Design review of a minibinder against the copper chaperone PCu(A)C

The target was the copper chaperone PCu(A)C, or possibly one domain of it, from an unclassified Streptomyces.

Target sequence: MRVRSLFRGIAPLTVAASVLLTGGCAGSEGAQKPPYSAPGANADLGPLAIRYVHAAHPGGGSWRAGSDVPVYLYVRNEGDAKDTLVSAKSDRAGSVALVDGAGHELPDGITVAPHTTGMLYAGKPHLELRNIGERLRAGDFLKLTLTFRKAGSTTLTVPTQVIEPSTLPPSSPEPTPPRTTPPPTTAPPHTTTPPPTTTAPPASPTPSS

Starting binder sequence: ESVAERRRRIADRAARLLERELGISAEKVRRAFRRRAGRLSDRFYRRLARYLDSGDADSALNLVLQRVMP

The 70-residue binder met the target through two helices. From helix 1, Glu21 formed a salt bridge with target Arg51, while Leu22 lay against Arg51 and Tyr74 and hydrogen-bonded to Thr117 through backbone. Helix 4 set Asp58, Leu61, Asn62, Leu65, Gln66 and Arg67 along a surface that included target Pro39, Asn42, Arg51, Tyr52, Tyr74, Gln161 and Leu168. All structures and binding effects here were computed, not observed.

Step 1. Two mutations fell in binder helix 4: asparagine 62 to aspartate and leucine 65 to alanine. Asn62 had rested on target Pro39 and Tyr52, and Leu65 on Tyr52 and Tyr74. Predicted affinity fell sharply, and the variant could not be placed reliably. Losing an amide donor and stripping cover from two aromatic rings could each have contributed.

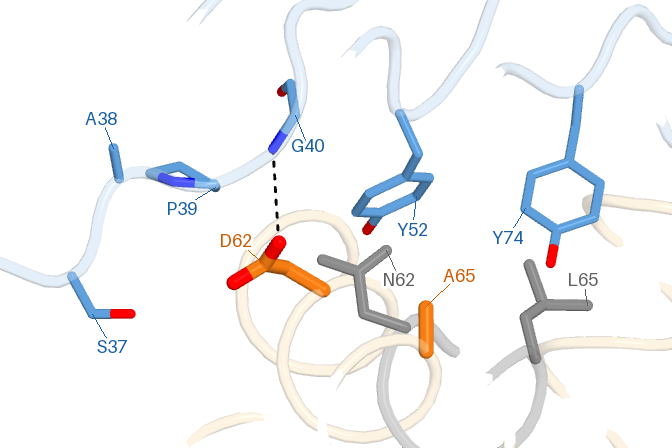
Asparagine 62 to aspartate and leucine 65 to alanine near Pro39, Tyr52 and Tyr74, with old side chains gray, new ones orange and target residues blue. These views use one predicted model apiece and draw its polar contacts as dashes; some don't hold up in repeat predictions, and the text doesn't count them.

Step 2. Binder asparagine 62, beside target Pro39 and Tyr52, went to glutamine. The design ranked worse than the starting binder, which remained the current lead. Its pose was uncertain. Glutamine kept the amide but added a carbon, suggesting that reach mattered here.

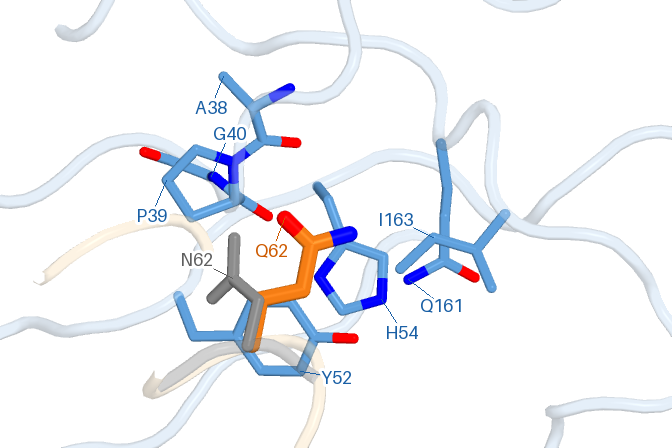
Asparagine 62 to glutamine, laid onto the earlier pose near target Pro39, Gly40 and Tyr52.

Step 3. In binder helix 1, arginine 6, which had no lasting target contact, was changed to phenylalanine. The modelled interface improved greatly, and this became the current lead. Phe6 also stayed clear of the target, but the pose shifted and binder Asn62 gained a hydrogen bond to target Asn42. The benefit was presumably indirect, perhaps through the packing of the binder's own helices.

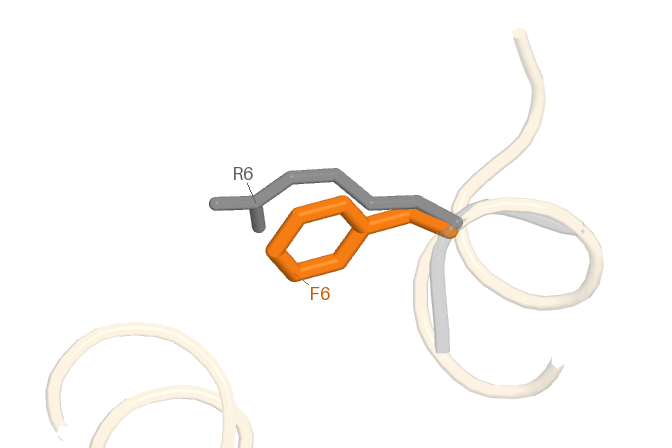
Arginine 6 to phenylalanine, with the old binder laid onto the new pose and no target residue close enough to draw.

Step 4. Binder leucine 22, by then nestled against target Arg51, Tyr74 and Thr117, was mutated to histidine. The variant ranked far worse than the current lead. No dependable pose emerged, possibly because a flat, polar ring could not reproduce leucine's branched, nonpolar fit.

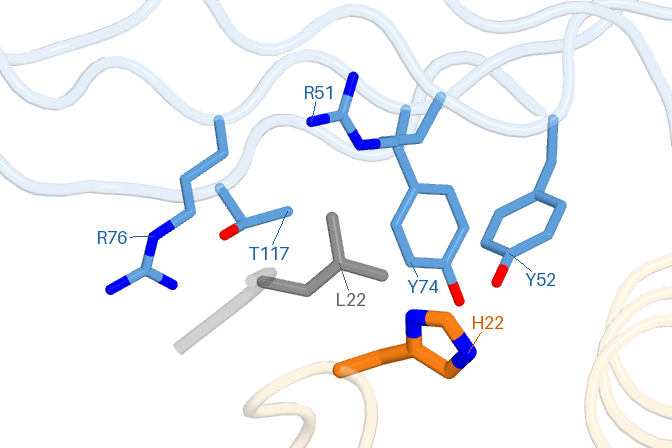
Leucine 22 to histidine among target Arg51, Tyr74, Arg76 and Thr117.

Step 5. Glutamate 21 to aspartate was paired with arginine 67 to glutamine. Binder Glu21 had formed the salt bridge with target Arg51, whereas Arg67 only grazed Ile163. Predicted affinity was much lower. Gln67 packed against and hydrogen-bonded to target Thr167, but Asp21 merely brushed Arg76, and in the shifted pose binder Leu22 stopped packing against Thr117. The shorter acid probably could not reach Arg51, though either mutation might have driven the loss.

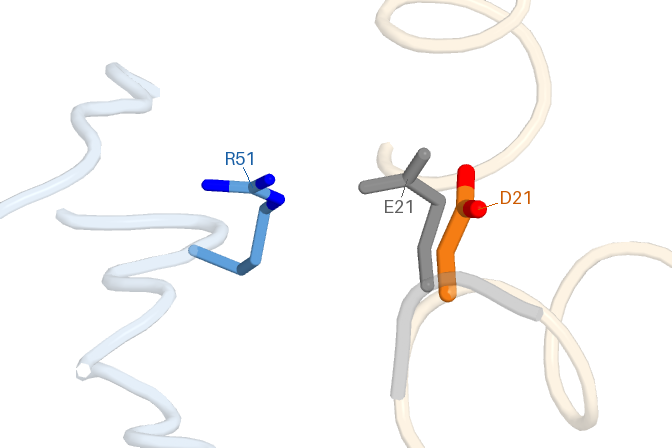
Glutamate 21 to aspartate beside target Arg51.

Step 6. The mutations were arginine 30 to leucine in binder helix 2 and arginine 50 to glutamate in helix 3. Neither arginine had engaged the target consistently. The modelled interface deteriorated. The replacements made no stable contacts either, yet the binder shifted and its Gln66 lost a hydrogen bond to target Gln161. Local contacts did not explain this.

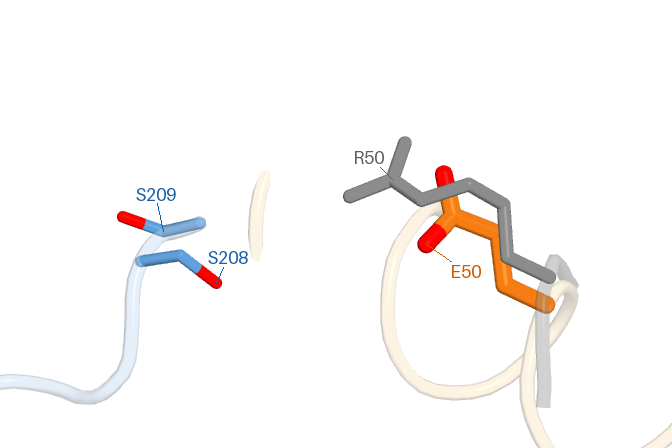
Arginine 50 to glutamate, shown with target Ser208 and Ser209.

Step 7. Arginine 50 to glutamate, at a position without regular target contact, was combined with glutamine 66 to arginine. Binder Gln66 had sat among target Pro39, Tyr52, Gln161 and Ile163, hydrogen-bonding to Gln161. A steep fall in predicted affinity followed, with no trustworthy pose. A longer, charged side chain may have crowded that site, although the two effects were not separated here.

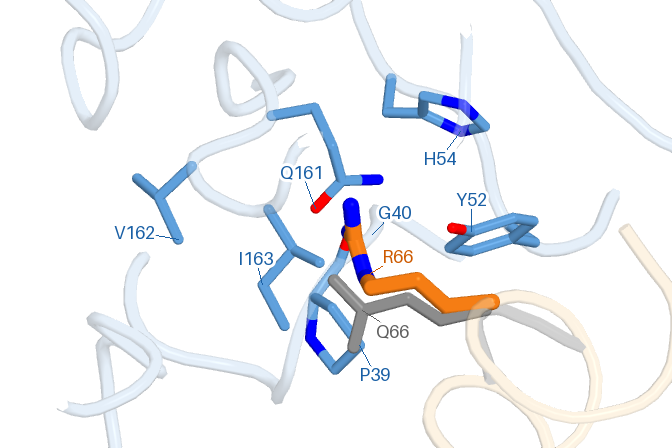
Glutamine 66 to arginine, laid onto the earlier pose near target Pro39, Tyr52, Gln161 and Ile163.

Step 8. Binder leucine 22, the partner of target Arg51, Tyr74 and Thr117, was changed to glycine. The modelled interface deteriorated badly, and the binder's placement became uncertain. Glycine offered no side chain for packing and may also have loosened helix 1.

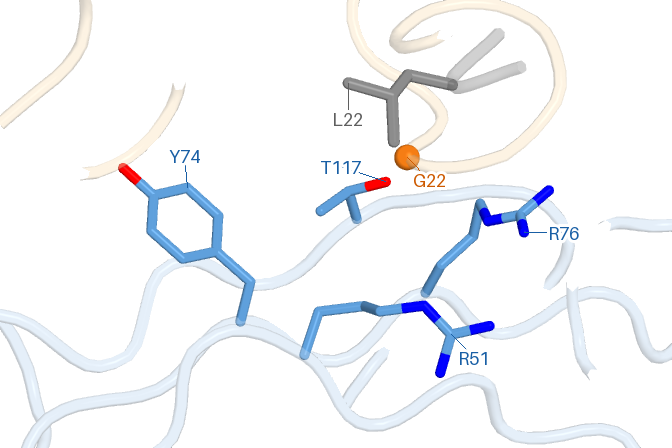
Leucine 22 to glycine near target Arg51, Tyr74 and Thr117.

Step 9. Binder arginine 50, which held no persistent target contact, went to glutamate on its own. This ranked worse. The binder took a different pose, with Glu50 still unengaged, so the cause was unclear. The mutation could have accounted for the decline in step 6, while the larger one in step 7 pointed to an added cost from Arg66.

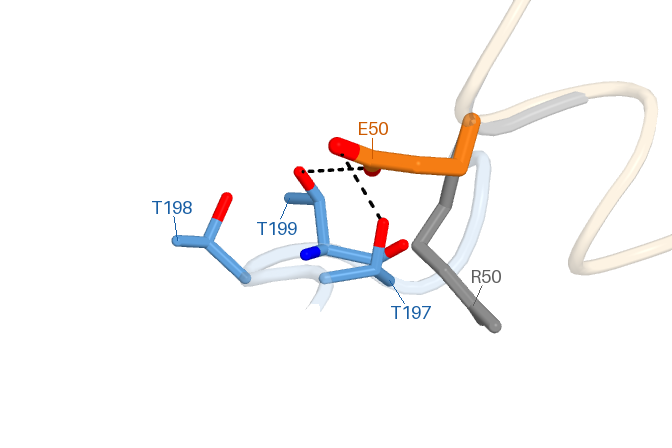
Arginine 50 to glutamate, with the old binder laid onto the new pose near target Thr197, Thr198 and Thr199.

Step 10. Arginine 34 to glutamate, in binder helix 2, accompanied proline 70 to histidine, at the C-terminus. Arg34 had no sustained target contact, and Pro70 lay against target Met119. Predicted affinity rose, and both mutations joined Phe6 in the current lead. In a new pose, His70 hydrogen-bonded to target Tyr74, packed against Tyr121 and made a backbone-to-backbone hydrogen bond with Ser166, while Glu34 formed no lasting contact. Histidine's polar aromatic ring plausibly suited the two tyrosines, but neither mutation was tested alone.

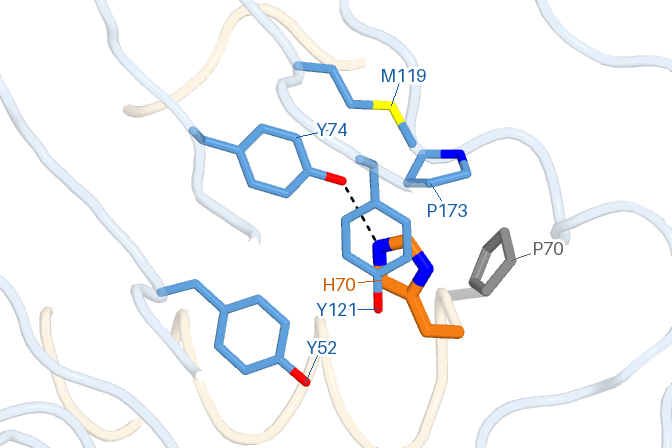
Proline 70 to histidine, with the old binder laid onto the new pose near target Tyr74, Met119 and Tyr121.

Step 11. Binder glutamate 21, now only skimming target Arg51 and Arg76, was mutated to methionine. Predicted affinity dropped a long way. Met21 skimmed the same arginines from a different pose. The negative charge may have helped orient the binder even without a close salt bridge.

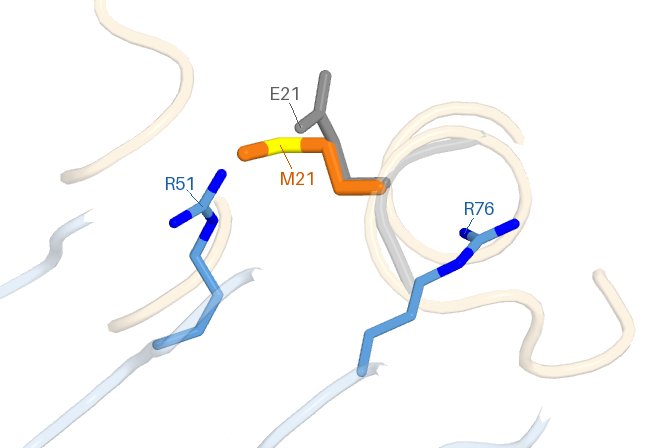
Glutamate 21 to methionine, with the old binder laid onto the new pose beside target Arg51 and Arg76.

Step 12. The same binder residue, lightly touching target Arg51 and Arg76, was changed from glutamate 21 to aspartate. Against the current lead, it ranked worse. Asp21 retained only a faint contact with Arg76, the pose shifted, and binder Asn62 lost a hydrogen bond to the backbone of target Ser37. Together with step 11, this suggested that both charge and length counted.

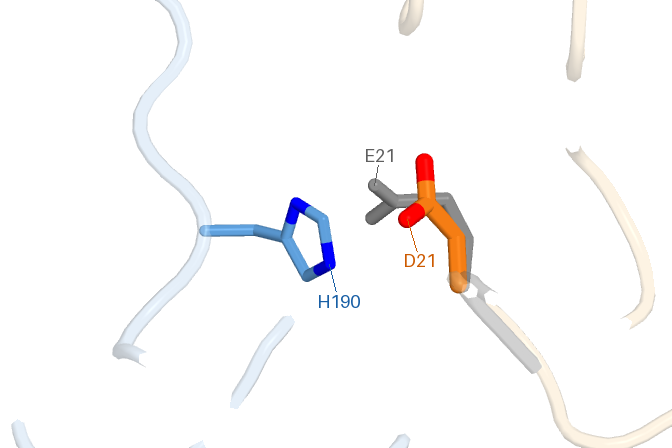
Glutamate 21 to aspartate, with the old binder laid onto the new pose and target His190 drawn.

Step 13. Leucine 22 to threonine was made with lysine 28 to phenylalanine. Binder Leu22 had covered target Arg51, Tyr74 and Thr117, and Lys28, in helix 2, had hydrogen-bonded to Thr176. Predicted affinity was far lower, and no convincing pose was found. Threonine offered less nonpolar surface and phenylalanine lacked lysine's donor, so either could have been responsible.

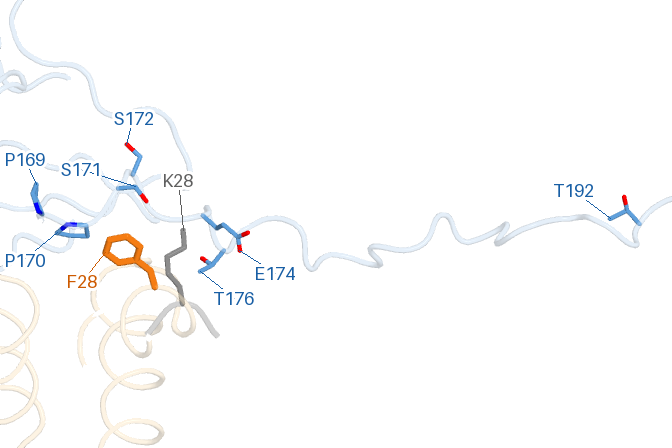
Lysine 28 to phenylalanine near target Ser171, Glu174 and Thr176.

Step 14. In binder helix 2, arginine 36, in marginal contact with target Ser171, went to leucine. The modelled interface deteriorated severely. Leu36 had no consistent target partner, the binder shifted, and its Asn62 again lost the bond to the backbone of target Ser37. So faint an original contact hardly explained a loss this large.

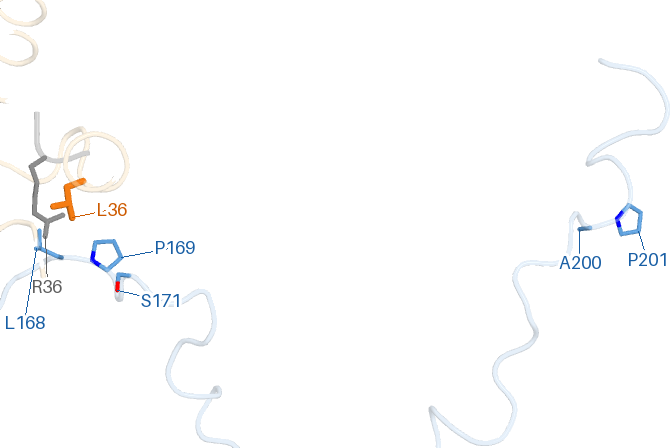
Arginine 36 to leucine near target Leu168, Pro169 and Ser171.

Step 15. Leucine 22 to alanine was joined by leucine 61 to glutamate, in binder helix 4. Both leucines had leaned on target Arg51, with Leu22 also meeting Tyr74 and Thr117. The pair ranked much worse and gave no reliable pose. Glutamate might have paired with the arginine, but lost nonpolar packing probably outweighed any such attraction; the cost of Glu61 itself remained unknown.

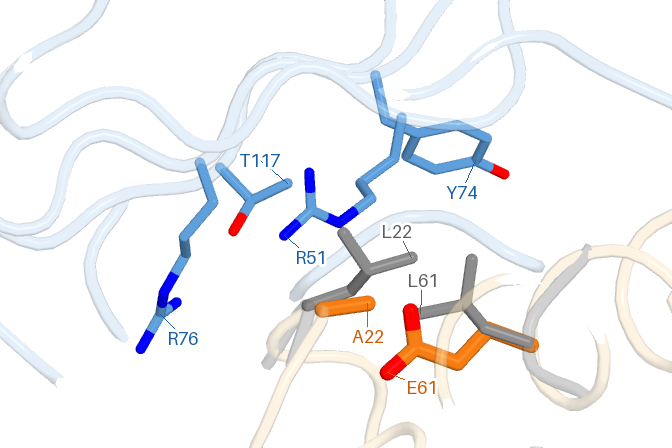
Leucine 22 to alanine and leucine 61 to glutamate, laid onto the earlier pose near target Arg51, Tyr74 and Thr117.

The best design came from step 10 and carried arginine 6 to phenylalanine, arginine 34 to glutamate and proline 70 to histidine. It ranked far better than the start, with a confidently predicted interface.

Final binder sequence: ESVAEFRRRIADRAARLLERELGISAEKVRRAFERRAGRLSDRFYRRLARYLDSGDADSALNLVLQRVMH

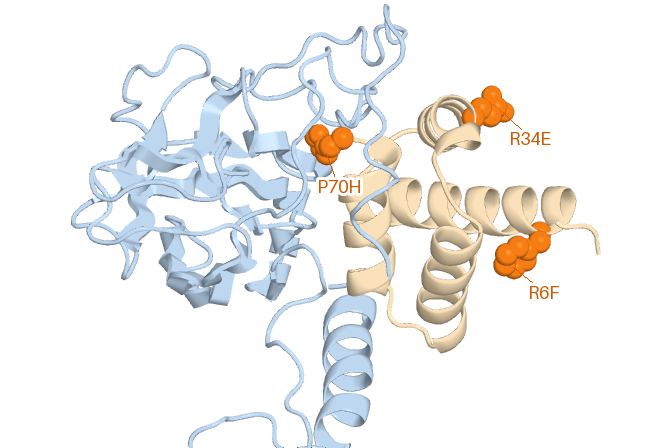
The final complex, with the target pale blue, the binder pale orange and side chains that differ from the start as orange spheres.

The predictions favored nonpolar cover over target Arg51, Tyr52 and Tyr74, supplied by binder Leu22, Leu61 and Leu65. The evidence was strongest at position 22, where histidine and glycine each fared badly alone; the other two leucines were changed only in pairs.

Beside that patch, the predictions favored neutral amides of the original length. Binder Asn62 hydrogen-bonded to target Asn42 and the backbones of Ser37 and Gly40, and Gln66 to Gln161. Binder Asp58 also bonded to Asn42, while Ile24 and Lys28 met target Pro175 and Thr176. His70 gave the tail a polar ring against target Tyr74 and Tyr121, although its benefit was never separated from that of Glu34.

The models also favored keeping binder Phe6, Glu21, Arg36 and Arg50, despite their sparse or absent target contacts. They argued against small or polar replacements at 22, a shorter or uncharged side chain at 21, a longer amide at 62 and, less directly, charge at 62 or 66.